Q: The target is a DUF2173 family protein from Pseudomonadota: MHIIKQLMAIPGVVAAGEYAYRGDRFSYQGALTDEFARMASILCRANTLSVNMQSEIFDSFAENCGCRPVQGWIVRGAEITVCVVGNYFAFIENRHDLLNDVMTIMRAKIGDIEDDLLVNLYARIGGDAREALY

The starting minibinder is: SDFDDLDDIEDDDDPDNFYDIFDPEYWNQLIVIFKGGPLMALNYDPDDDSAKFVMAGQNPNLTKENHKKALKIYKDQLILIAKTMVDFLDKLAQ

Here is the predicted structure of the unmutated complex.
């Protein structure tokens, strides 16, 4: 929760939040309705699972290409950018300096987590979902 | 017709700013960041059905050949992620 408050203190951050890796909980601060925040948490989680499954497949095909774990992803919209690092998300105004400042803060939050732990967390969530669907 | 992935892949080693990887001429833009150092960017224009993929940072194990193989399998999913999130971001801005 404290990283969300830190992000919200930066001018130009519209909203920041967190989703649970199991998808059963989220929290946020900022200029979102509860409905938009719920959809944001669902989309950010789904996209994070997708890019992590892709990175595992890349690593398998590319003979250990070093493309794991996925730390995060960024999508630029016309007026708003979303930044996702780990299970945190931030919606920010489109400004060059702001994006790098936000990413520095968010990447520092997960920088001490071991790579194998992150890979295992994402792989377990994705593997359980694939087995349940098949 | 599919994208010609071999002609749309670019290398870029040291962006000073994440926005410098984004091509402002493109509509749907996604960057994926790997903890090990490299990042991969997609710039997609649905009006022209054109895409550029950018690699930044150094990764000796992600050769151009390996990247092209993986891209043929997963480019549509990356494009879908970018398009879905851009649509959501546009709705959020309004």
């Amino acid at each position: 929760m404290h990283i969300i408050k830190q992000l919200m203190a930066i001018p130009g951050v519209v909203a920041a939040g967190e989703y649970a890796y199991r998808g059963d909980r989220f929290s946020y601060q900022g200029a979102l309705t509860d409905e938009f925040a719920r959809m944001a948490s669902i989309l950010c989680r789904a996209n994070t699972l997708s890019v992590n499954m892709q990175s595992e497949i890349f690593d398998s095909f590319a003979e250990n290409c070093g493309c794991r774990p996925v730390q995060g992803w960024i999508v630029r919209g016309a007026e708003i950018t979303v930044c996702v690092v780990g299970n945190y998300f931030a919606f920010i105004e489109n400004r060059h300096d702001l994006l790098n400042d936000v990413m520095t803060i968010m990447r520092a939050k997960i920088g001490d987590i071991e790579d194998d732990l992150l890979v295992n967390l994402y792989a377990r969530i994705g593997g359980d979902a694939r087995e349940a669907l098949y | 017709s599919d994208f010609d992935d071999l002609d749309d892949i670019e290398d870029d080693d040291d962006p000073d700013n994440f926005y410098d990887i984004f091509d402002p001429e493109y509509w749907n833009q996604l960057i994926v960041i790997f903890k090990g150092g490299p990042l991969m960017a997609l710039n997609y224009d649905p009006d022209d059905d054109s895409a550029k993929f950018v690699m930044a940072g150094q990764n000796p194990n992600l050769t151009k050949e390996n990247h092209k193989k993986a891209l043929k399998i997963y480019k549509d999913q990356l494009i879908l992620i970018a398009k879905t999130m851009v649509d959501f971001l546009d709705k959020l801005a309004q």

Where do they meet?

A: A binder strand pairs with the target's backbone from Gln71 to Arg76, while a binder helix lies across target helices and strands. All structures and binding effects here are computed, not measured.

Q: Each step alters the incumbent, the best binder so far. What about glutamine 29 to valine with isoleucine 33 to valine?

A: Predicted affinity holds steady. Both valines keep the backbone hydrogen bonds, as suits a strand-favoring residue, and position 33 rests against target Gly72 instead of Ile74.

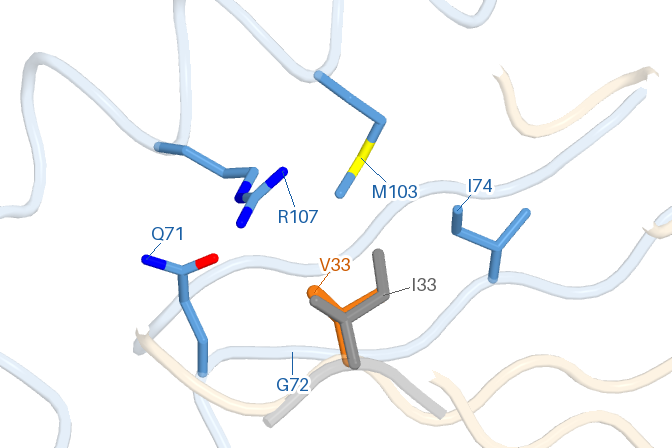
Isoleucine 33 to valine near target Gly72 and Ile74, with the old side chain gray, the new orange and target residues blue. The close-ups each come from a single predicted structure, whose polar contacts are dashed; the text follows the consensus of the predictions, so the two can differ.

Q: Phenylalanine 18 to glutamine, with valine 32 to glutamate?

A: The pair comes out behind in the prediction. Position 18 stays peripheral, but position 32 loses target Val51 and Val70, and the binder shifts, breaking its backbone bond to target Arg76. A charge probably suits that nonpolar patch poorly.

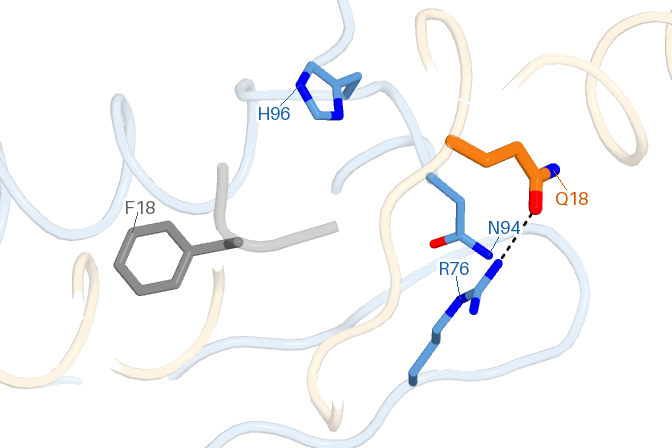
Phenylalanine 18 to glutamine near target Arg76, with the old binder overlaid on the new pose.

Q: Asparagine 66 to histidine, with leucine 92 to methionine?

A: The prediction is level. Both keep their neighbors, with histidine adding target Phe61 and methionine target Phe36, while some binder loop contacts lapse.

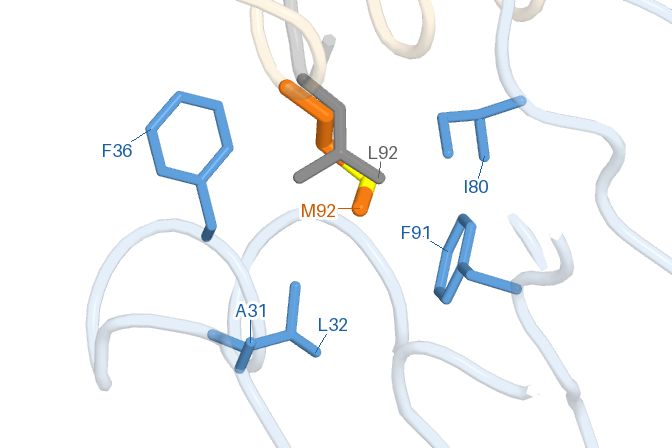
Leucine 92 to methionine near target Leu32, Phe36 and Phe91.

Q: Tyrosine 19 to asparagine, with phenylalanine 88 to valine?

A: Modelled binding hardly changes. Position 19 still only grazes the target. Valine keeps target Phe36 and Met39 but loses Ala40, Leu43 and Phe91, so the full ring seems dispensable.

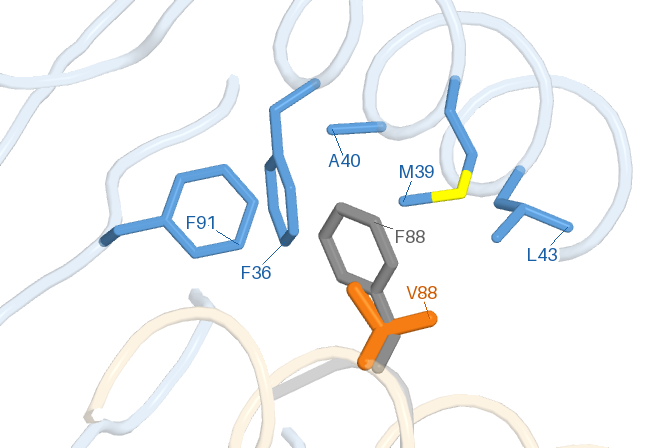
Phenylalanine 88 to valine near target Phe36 and Met39.

Q: What happens with phenylalanine 34 to alanine and asparagine 66 to aspartate?

A: The step is computed to be neutral. Position 34 loosens from target Cys67 and Val70, and position 66 from Ala62. Binder Leu39 and Leu62 gain contacts, perhaps compensating.

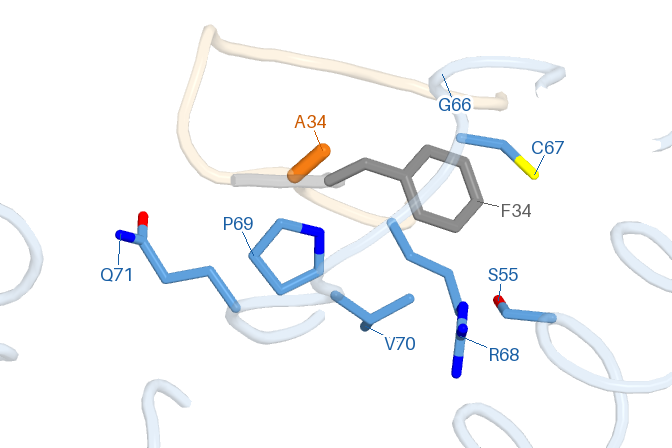
Phenylalanine 34 to alanine near target Cys67 and Val70.

Q: Valine 32 to tyrosine, with isoleucine 33 to leucine?

A: Predicted affinity falls. Tyrosine finds no stable partner, and leucine trades pairing with target Gln71 and Gly72 for contact with Thr104 and Arg107. The ring may be too bulky, or the strand may prefer beta-branched residues.

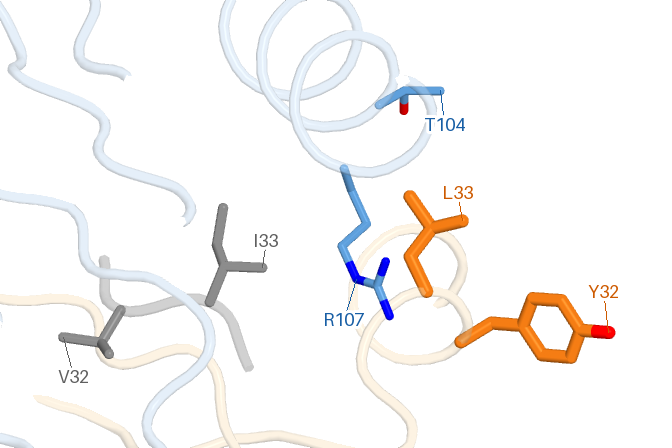
Valine 32 to tyrosine and isoleucine 33 to leucine, with target Thr104 and Arg107 and the old binder overlaid on the new pose.

Q: Tyrosine 19 to aspartate, with asparagine 61 to leucine?

A: The model sees little difference. Aspartate gains a hydrogen bond to target Asp97's backbone, possibly offset by their like charges. Leucine stays against target Asn64 and Cys65 but lacks asparagine's hydrogen bond.

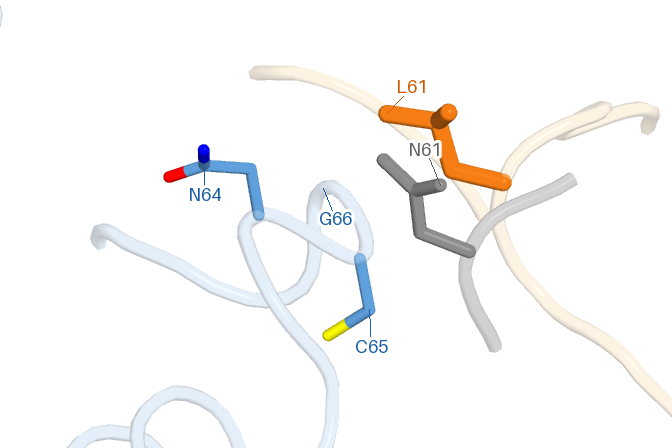
Asparagine 61 to leucine near target Asn64 and Cys65.

Q: Lysine 35 to valine, with phenylalanine 88 to glycine?

A: This variant is far less likely to bind, by the model, and has no reliable pose to interpret. Lysine's backbone pairs with target Pro69 in the incumbent, and phenylalanine covers a hydrophobic patch. Glycine removes that cover and may destabilize the helix, though either replacement could be responsible.

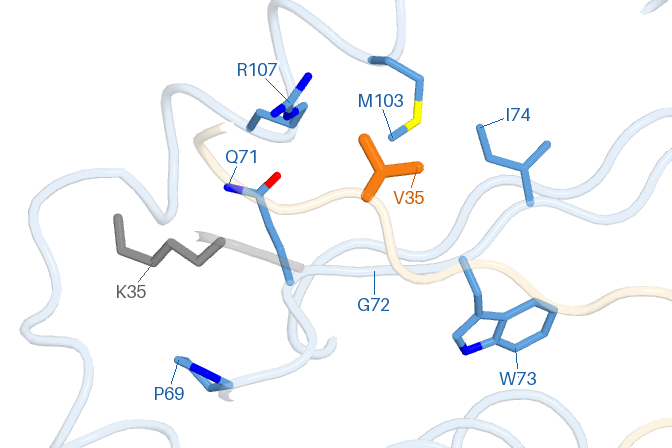
Lysine 35 to valine near target Pro69 and Gln71, with the variant overlaid on the earlier pose.

Q: How about asparagine 61 to aspartate and leucine 92 to proline?

A: They roughly tie with the incumbent in the prediction. Position 61 releases target Asn64 and Cys65, and position 92 releases Leu32 and Phe91, while hydrogen bonds form elsewhere. Proline may be tolerable so near the chain's end.

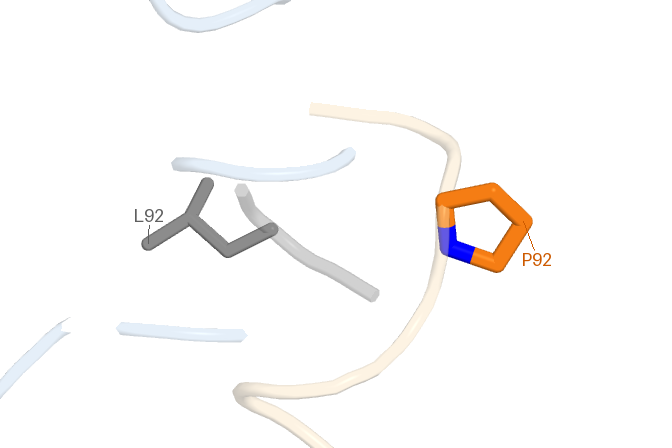
Leucine 92 to proline, with the old binder overlaid on the new pose.

Q: Isoleucine 33 to glutamine, with lysine 91 to leucine?

A: This step is predicted to weaken binding. Binder position 91 still just brushes target Phe36, but position 33 leaves target Gln71, Gly72 and Ile74 for Arg107 as the binder moves. A flexible polar side chain plausibly anchors the strand less well.

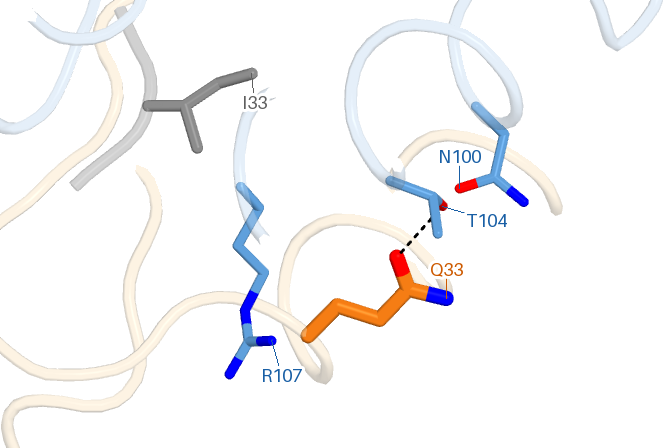
Isoleucine 33 to glutamine near target Arg107, with the old binder overlaid on the new pose.

Q: Leucine 30 to tyrosine, with leucine 89 to histidine?

A: Together they are computed to be unfavorable. Tyrosine retains target Trp73 and Val75. Histidine gains a hydrogen bond to target Ile80's backbone but loses Gly77, Thr81 and Phe91, suggesting a polar ring fills this greasy pocket poorly.

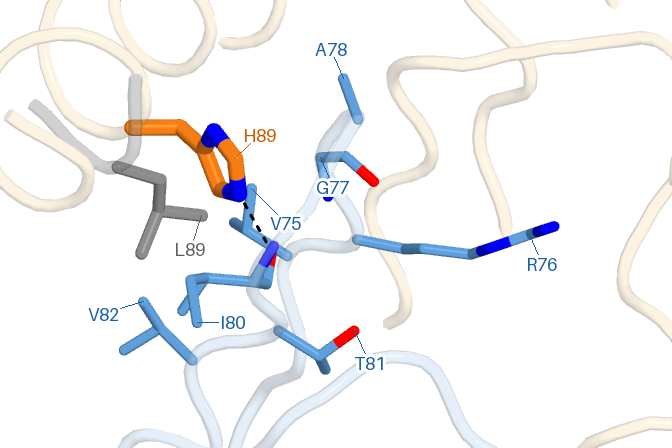
Leucine 89 to histidine near target Val75, Ile80 and Val82.

Q: Proline 24 to glutamate, with glutamine 77 to phenylalanine?

A: Expected affinity is about the same. Position 24 loses only a glancing contact, and position 77 swaps a hydrogen bond to target Ser50 for packing against Gln54, apparently an even trade.

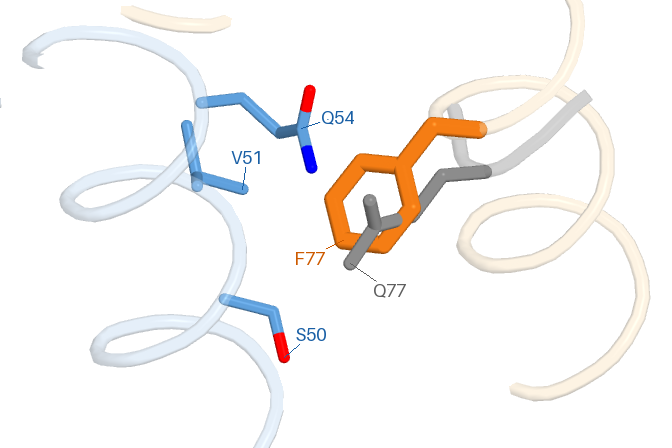
Glutamine 77 to phenylalanine near target Ser50 and Gln54.

Q: Tryptophan 27 to proline, with methionine 40 to leucine?

A: Predicted affinity rises, and both replacements enter the incumbent. Neither position engages the target much before or after, so their contacts don't explain it. Binder Tyr19 gains hydrogen bonds to the backbone of target Arg95 and Asp97, perhaps because proline stiffens the binder's loop.

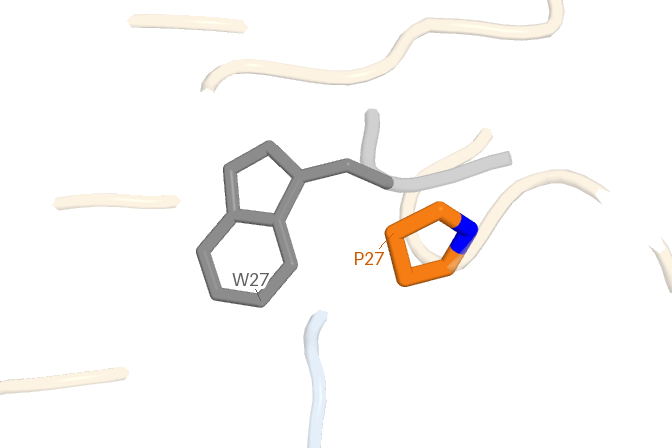
Tryptophan 27 to proline, with the old binder overlaid on the new pose.

Q: On that incumbent, phenylalanine 88 to tyrosine and lysine 91 to isoleucine?

A: Computed binding stays level. Tyrosine keeps most of the ring's packing and hydrogen-bonds to target Phe36's backbone. Isoleucine leans on that same residue, as lysine does.

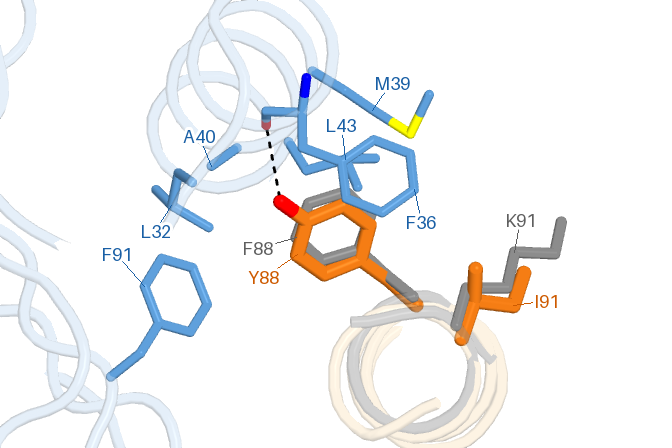
Phenylalanine 88 to tyrosine and lysine 91 to isoleucine near target Phe36, Met39 and Leu43.

Q: Phenylalanine 34 to glycine, with tyrosine 74 to isoleucine?

A: Neither design leads in the prediction. Glycine gives up target Ser55, Phe58, Cys67 and Val70, though binder Leu39 reaches the cysteine. Isoleucine keeps target Gln54 and Phe58 and adds Ile57, which may offset the loss.

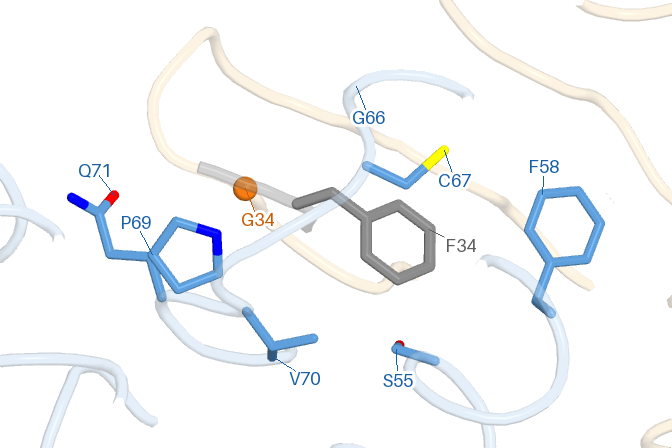
Phenylalanine 34 to glycine near target Phe58, Cys67 and Val70.

Q: What of glutamine 29 to serine and leucine 89 to arginine?

A: The variant comes out behind in the prediction. Serine preserves the backbone bond to target Arg76, but arginine loses leucine's packing around target Val75, Val82 and Phe91. The cost of burying a charge probably keeps it out.

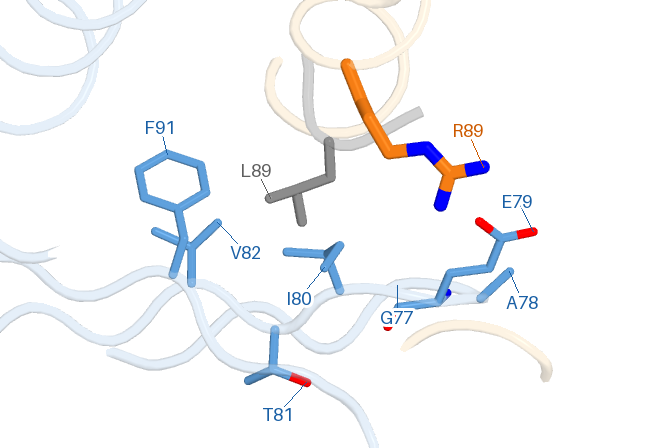
Leucine 89 to arginine near target Ala78, Glu79 and Ile80.

Q: Histidine 67 to phenylalanine, with tyrosine 74 to threonine?

A: These replacements are predicted to strengthen binding, and both join the incumbent. Phenylalanine settles against target Phe58, which histidine only skims, while threonine keeps target Gln54 and Phe58 and adds Ile57. The pair may fit this helix face more snugly, but neither is tested alone.

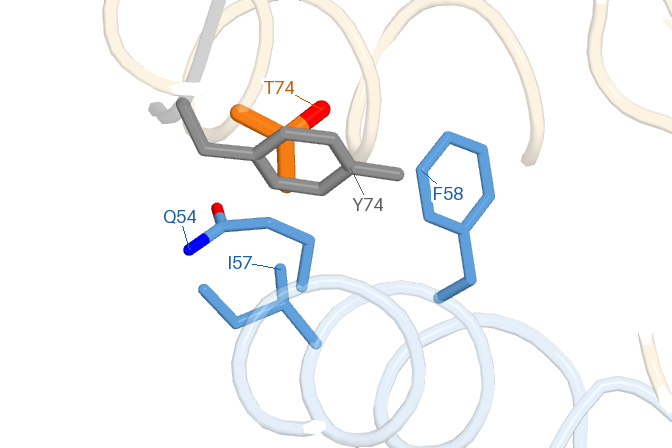
Tyrosine 74 to threonine near target Gln54, Ile57 and Phe58.

Q: Where does that leave the design?

A: The best overall carries Pro27, Leu40, Phe67 and Thr74, and comes out far ahead of the start in the prediction, with a confidently modelled interface: SDFDDLDDIEDDDDPDNFYDIFDPEYPNQLIVIFKGGPLLALNYDPDDDSAKFVMAGQNPNLTKENFKKALKITKDQLILIAKTMVDFLDKLAQ

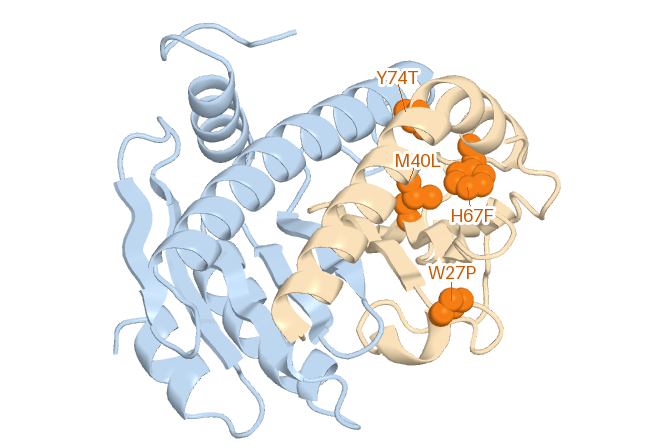
The final complex, with the target pale blue, the binder pale orange and side chains that differ from the start as orange spheres.

Q: What does this target want from a binder?

A: The predictions favor a paired strand at binder positions 29 to 33, with valine at 32 and isoleucine or valine at 33. Steps placing glutamate or tyrosine at 32, or leucine or glutamine at 33, disrupt that pairing.

On the binder helix, they favor leucine at 89 over histidine or arginine, and Phe67 with Thr74 around target Phe58. Binder position 88 accepts phenylalanine, tyrosine or valine, but glycine there with valine at 35 is best avoided. Binder Pro27 with Leu40 is also favored, while positions 34, 61, 66 and 92 appear tolerant. Because the replacements come in pairs, each single-position preference remains an inference.